# Design review: a minibinder for a RinA family phage regulator

The target was a RinA family phage transcriptional regulator from Eubacteriales, possibly one domain of it.

Target sequence: MLTTEEITEMLMHHDELLEMYRMQINELTKEYDAENDLIEMTQLHSPQYGIVGKSSNQMNLDQVYQKVEKQRKEYQEAICSELQRVLELYNQVQQIHLCYLHLPQKQKSVLRELYINRKFYKEIERPGLSERTIHRLRKQGLETIKAWYESNRFDSTTAQKAK

Starting design: MSRSERRRALLRQLKAARRSYLRAIRVFRRAKGDGEARRAAIREVGRKNDEQYAVFRELKELQEQ

All structures and binding outcomes here came from prediction, and none was measured in an assay.

The 65-residue binder laid two helices against the target. Its Tyr21, Ile25, Phe28 and Val45 gathered around target Leu87. On one side, binder Arg38, Arg39 and Arg43 faced acidic residues; on the other, binder Phe56 rested against target Leu18 and His97. Substitutions always refer to the binder, and each trial was built on and compared with the best design so far.

## The central patch and its acidic flank

Trial 1 combined Y21L and L22E. Binder Tyr21 lay against target Leu87 and Tyr90, while Leu22 grazed Asn91 and Ser156. Due to the pair, the predicted interaction was undermined. Leu21 held no steady contact and Glu22 only brushed target Thr157. Losing the ring's reach was a plausible cause, though neither substitution was tested alone.

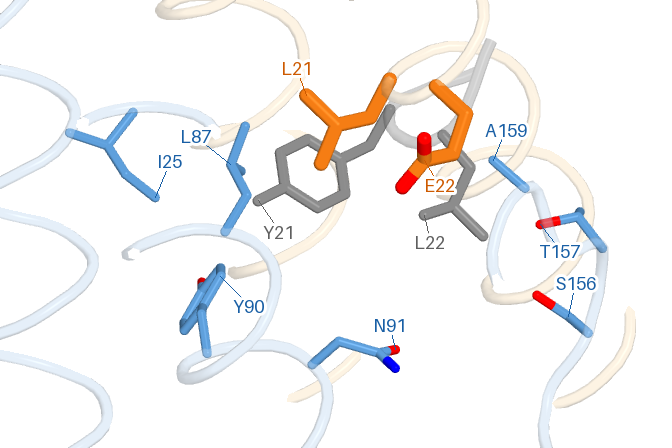
Y21L and L22E near target Leu87, Tyr90 and Thr157, with old side chains gray, new ones orange and target residues blue. In every panel, a dashed line is a polar contact in that particular model; the text counts only contacts that most of the models share.

Trial 2 made I42L, where the isoleucine nestled among target Thr29, Tyr32 and Leu83. Given this substitution, the binder was expected to bind less well. Leucine kept those partners, but binder Tyr21 and Val45 lost target Leu87, suggesting that different branching shifted the fit nearby.

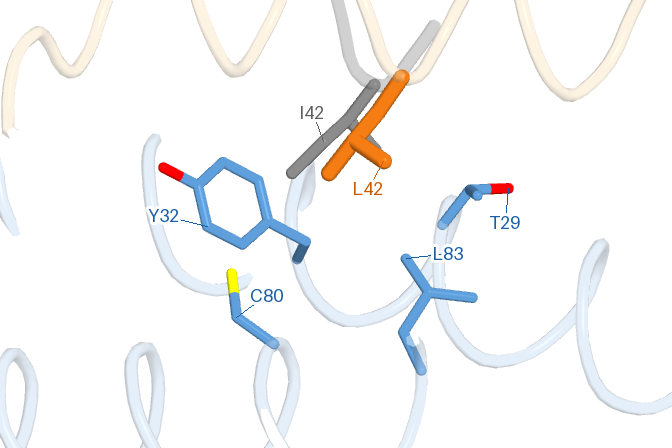
I42L beside target Thr29, Tyr32 and Leu83.

Trial 3 paired R38E with R43Q. Binder Arg38 touched target Tyr32 and Cys80 and formed a salt bridge with Glu77; Arg43 bridged to Asp33. The model estimated that the pair diminished binding. Glu38 hydrogen-bonded to Tyr32, while Gln43 scarcely reached Asp33. Either lost salt bridge could have been responsible.

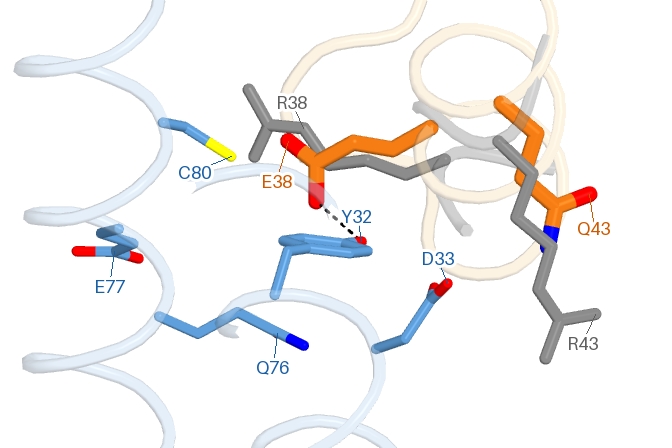
R38E and R43Q with target Tyr32, Asp33, Glu77 and Cys80.

Trial 4 made R38E alone, replacing the same arginine beside target Tyr32, Glu77 and Cys80. This variant was predicted to bind more tightly than the best design so far and was carried forward. Glu38 kept the packing and added a hydrogen bond to Tyr32, which may have outweighed the lost bridge. By inference, R43Q had caused the loss in trial 3.

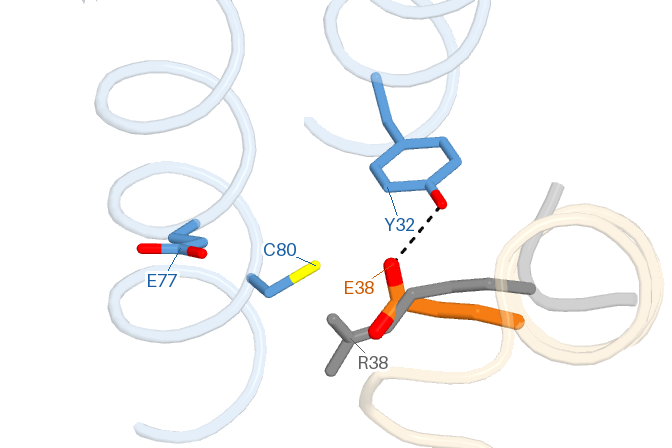
R38E beside target Tyr32, Glu77 and Cys80.

## The His97 end and the first helix

Trial 5 combined F56V and Q63L. Binder Phe56 rested on target Leu18 and His97, while Gln63 had no stable partner. In the prediction, this variant engaged the target far less strongly. It could not be placed reliably. Valine may have been too small to fill the ring's space, though Q63L could have contributed.

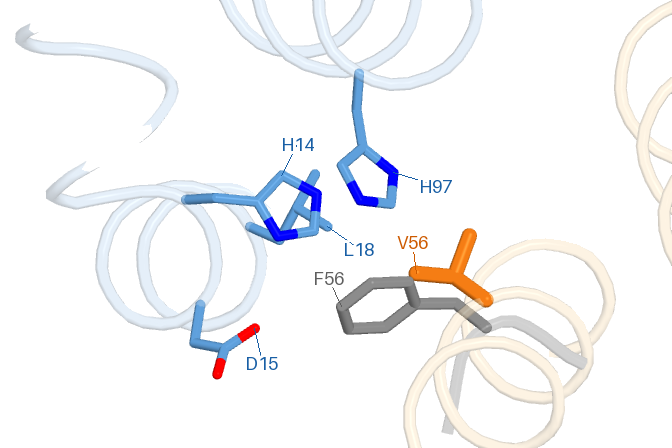
F56V near target Leu18 and His97.

Trial 6 made R18Y and G35M. Binder Arg18 hydrogen-bonded to target Asn91, Gln94 and the Phe154 backbone; Gly35 just skimmed Tyr32. With these substitutions, the modelled interaction was severely weakened, and no dependable pose emerged. Tyrosine probably could not reproduce arginine's several hydrogen bonds, and methionine may have crowded Tyr32.

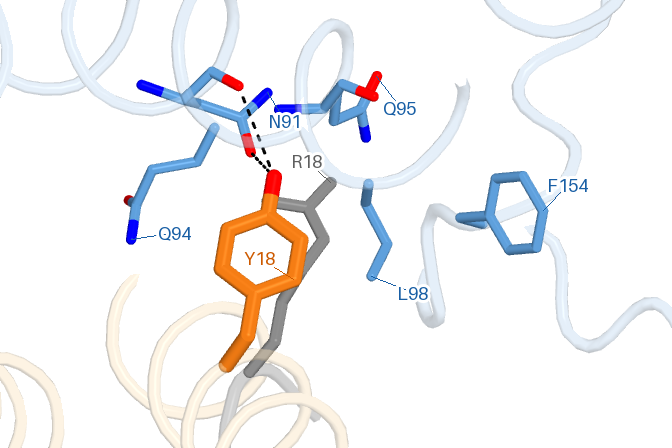
R18Y near target Asn91, Gln94 and Phe154.

Trial 7 combined R19F and I25K. Binder Arg19 leaned on target Ser156, and Ile25 on Leu87. A binder carrying both was expected to bind much worse. Its position was uncertain, but placing a charge against Leu87 was one likely cost.

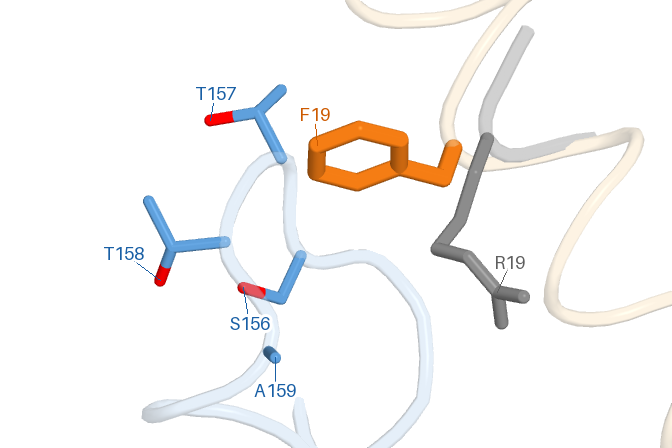
R19F near target Ser156 and Thr157.

Trial 8 made I25R, again replacing a partner of target Leu87. The model estimated that this sharply reduced binding. Arg25 left Leu87 for target Glu88 and Asn91, forming a salt bridge with Glu88. The bridge apparently could not replace the hydrophobic contact, consistent with the lysine result.

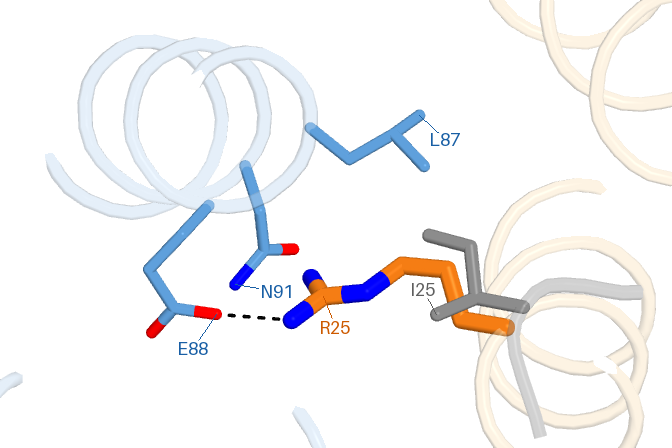
I25R with target Leu87, Glu88 and Asn91.

Trial 9 paired R18K with L59E. Binder Arg18 bonded to target Asn91, Gln94 and Phe154, and Leu59 touched Leu101. The variant was predicted to bind less tightly. Lys18 retained the first two hydrogen bonds but lost Phe154; Glu59 stayed against Leu101 and bonded to His97. The lost bond or the charge beside a leucine might have explained the result.

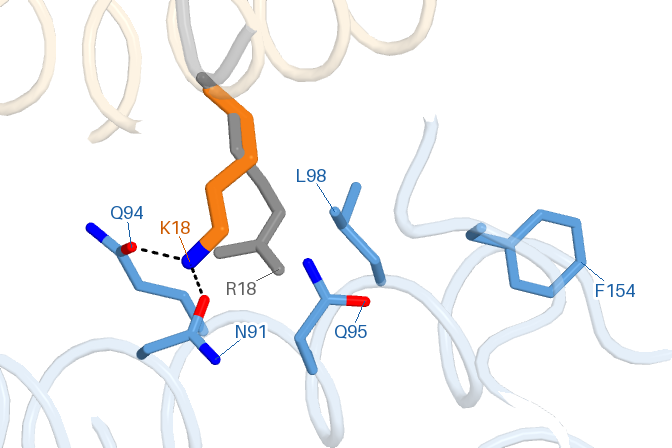
R18K near target Asn91, Gln94 and Phe154.

## The loop and the surrounding interface

Trial 10 made L11Y and K32R. Binder Leu11 touched target Leu101 and His102, and Lys32, in the loop, hydrogen-bonded to Gln84. The modelled variant engaged the target far more strongly, and both substitutions were kept. Tyr11 bonded to the Leu101 backbone while still touching His102. Arg32 bridged to Glu77, lay against Cys80 and bonded to Ser81 and Gln84. Both ends of the interface may have benefited, but their shares were not separated.

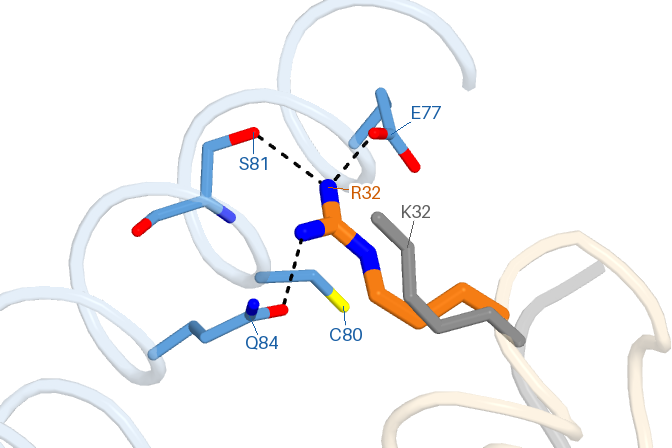
K32R with target Glu77, Cys80, Ser81 and Gln84.

Trial 11 combined R32N and Y53Q. Binder Arg32 held that network around target Ser81, and Tyr53 lay against Arg22. Due to the pair, the predicted interaction was greatly undermined, leaving no trustworthy pose. Asparagine was probably too short to span the network, and glutamine lacked tyrosine's flat packing surface.

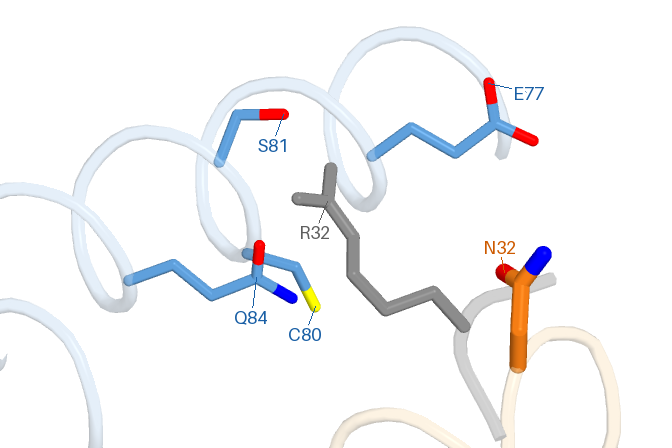
R32N near target Glu77, Ser81 and Gln84.

Trial 12 made Y21N and D50A. Binder Tyr21 now touched and hydrogen-bonded to target Asn91, while Asp50 bridged to Arg22. Given both, the binder was expected to bind far worse. Asn21 only grazed target Tyr90 and Gln94, and Ala50 had no lasting contact. As in trial 1, removing the ring may have mattered, here alongside a lost salt bridge.

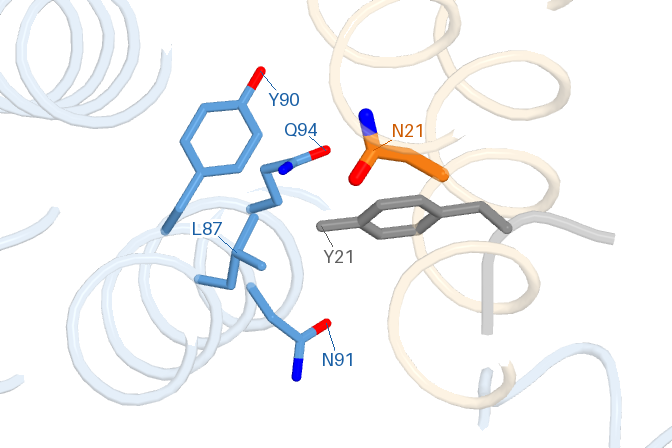
Y21N near target Tyr90, Asn91 and Gln94.

Trial 13 combined R39Y and F56A. Binder Arg39 bridged to target Asp33, Asp37 and Glu40, and Phe56 touched His14, Gln94 and His97. The model estimated a steep fall in binding and could not settle on a pose. Losing either the charge pairing or the aromatic bulk could have been responsible.

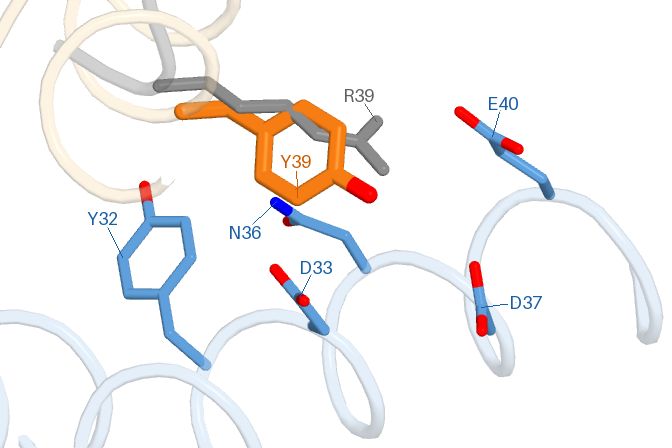
R39Y near target Asp33, Asp37 and Glu40.

Trial 14 paired Y21F with E64R. Binder Tyr21 bonded to target Asn91, whereas Glu64 had no steady partner. This variant was predicted to bind less tightly. Phe21 lay against target Leu87 and Tyr90 instead, and Arg64 found no partner. The hydroxyl may have been useful, although an effect of the charge reversal was not excluded.

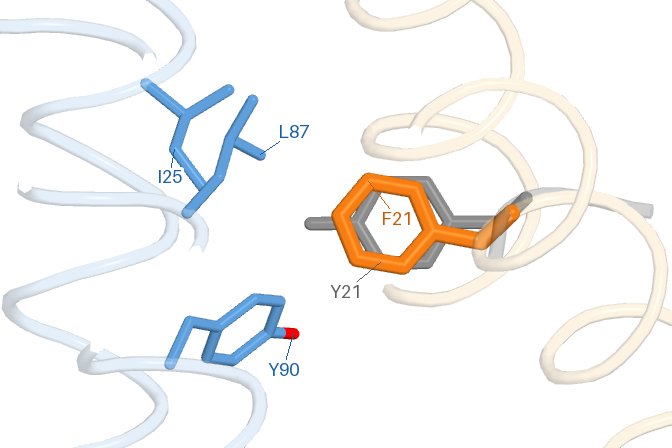
Y21F near target Leu87 and Tyr90, with the old binder laid onto the new pose.

Trial 15 made I42V, at the contact with target Thr29, Tyr32 and Leu83. In the prediction, the variant engaged the target about as strongly as the best design so far; it was not adopted. Valine kept all three partners and, unlike leucine, shared isoleucine's branching near the backbone, which may have suited the site. Binder Tyr21 lost its bond to target Asn91 here too, so that bond seemed dispensable.

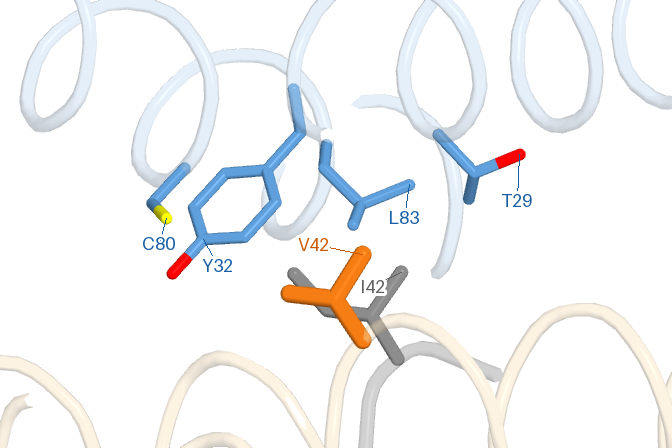
I42V beside target Thr29, Tyr32 and Leu83.

Trial 16 combined R32L and K60R. Binder Arg32 reached target Glu77, Cys80, Ser81 and Gln84, while Lys60 contacted His14, Asp15 and His97. With the pair, the modelled interaction was much weaker. Leu32 retained only Cys80, and Arg60 only the Asp15 salt bridge. Both sites lost polar contacts, so either could have contributed.

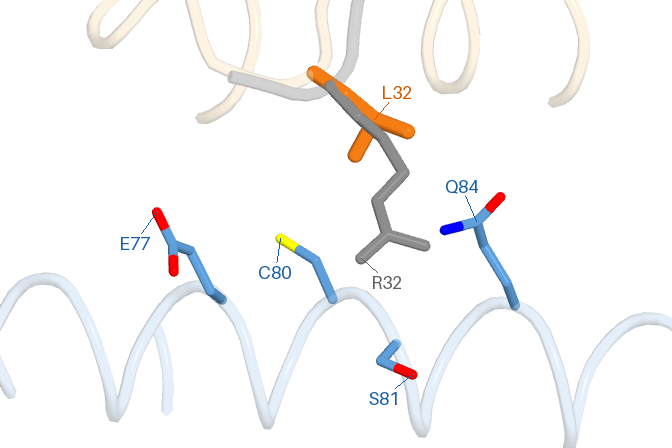
R32L with target Glu77, Cys80, Ser81 and Gln84.

## The Asp155 loop and the Tyr90 face

Trial 17 made L22K, where the leucine lay against target Asp155 and Thr157. With lysine there, the binder was expected to bind worse. Lys22 kept both contacts and added a salt bridge to Asp155, so its own contacts did not explain the loss. Elsewhere, binder Tyr21 and Asn49 lost hydrogen bonds.

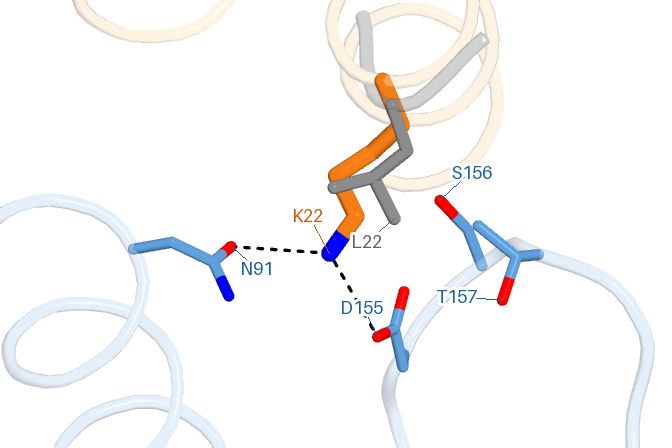
L22K beside target Asp155 and Thr157.

Trial 18 combined N49F and R57M. Binder Asn49 hydrogen-bonded to target Tyr90, and Arg57 had no stable contact by this stage. The model estimated that the pair boosted binding, and both were kept. Phe49 lay against target Arg22, Ile25 and Tyr90, while Met57 reached Leu18. Added nonpolar contact probably outweighed the lost hydrogen bond and the lost bridge from binder Asp50 to target Arg22.

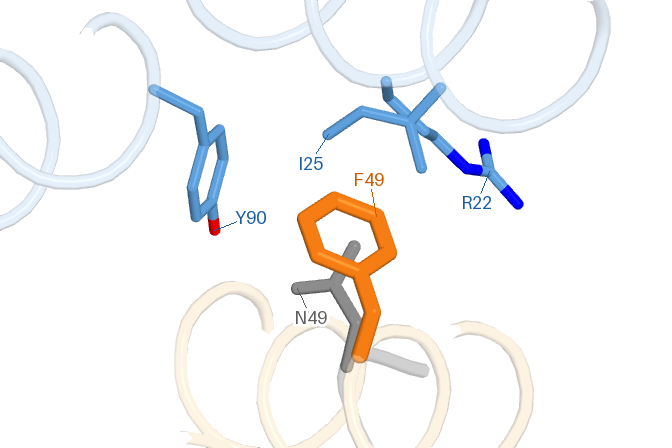
N49F among target Arg22, Ile25 and Tyr90.

## The complete interface

The best design overall came from trial 18 and carried L11Y, K32R, R38E, N49F and R57M. It was predicted to bind far better than the start, with a confidently modelled interface.

Final design: MSRSERRRALYRQLKAARRSYLRAIRVFRRARGDGEAERAAIREVGRKFDEQYAVFMELKELQEQ

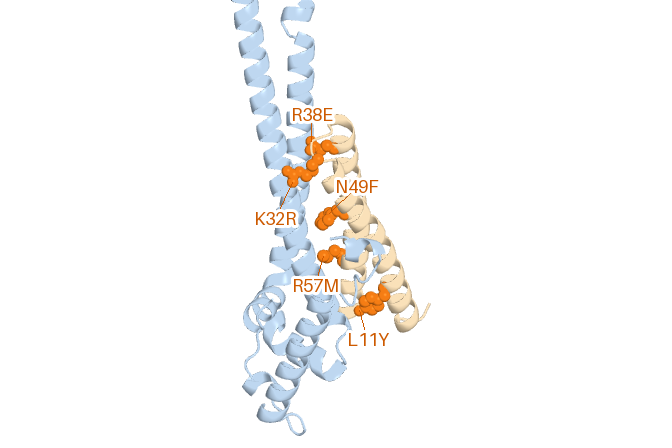
The final complex, with the target pale blue, the binder pale orange and side chains that differ from the start as orange spheres.

The predictions favored a hydrophobic center, with binder Ile25 on target Leu87 and isoleucine or valine at binder position 42. They also favored aromatic bulk at binder positions 21, 49 and 56 and methionine at 57, covering the surface around target Leu18, Tyr90 and His97, although these preferences came from paired substitutions.

Around that center, the favored binder had long polar side chains: Arg18 toward target Asn91 and Gln94, Arg32 toward Ser81 and Gln84, and Arg39 and Arg43 toward the acidic patch around Asp33. Binder Glu38 suited target Tyr32, and Tyr11 accompanied a predicted gain near His102.

The predictions argued against positive charge at binder position 25, charge at 22, leucine at 42 and, less certainly, smaller side chains at 21, 32 and 56. A new salt bridge was not enough to justify replacing a hydrophobic contact: both single substitutions that made that trade lowered predicted binding.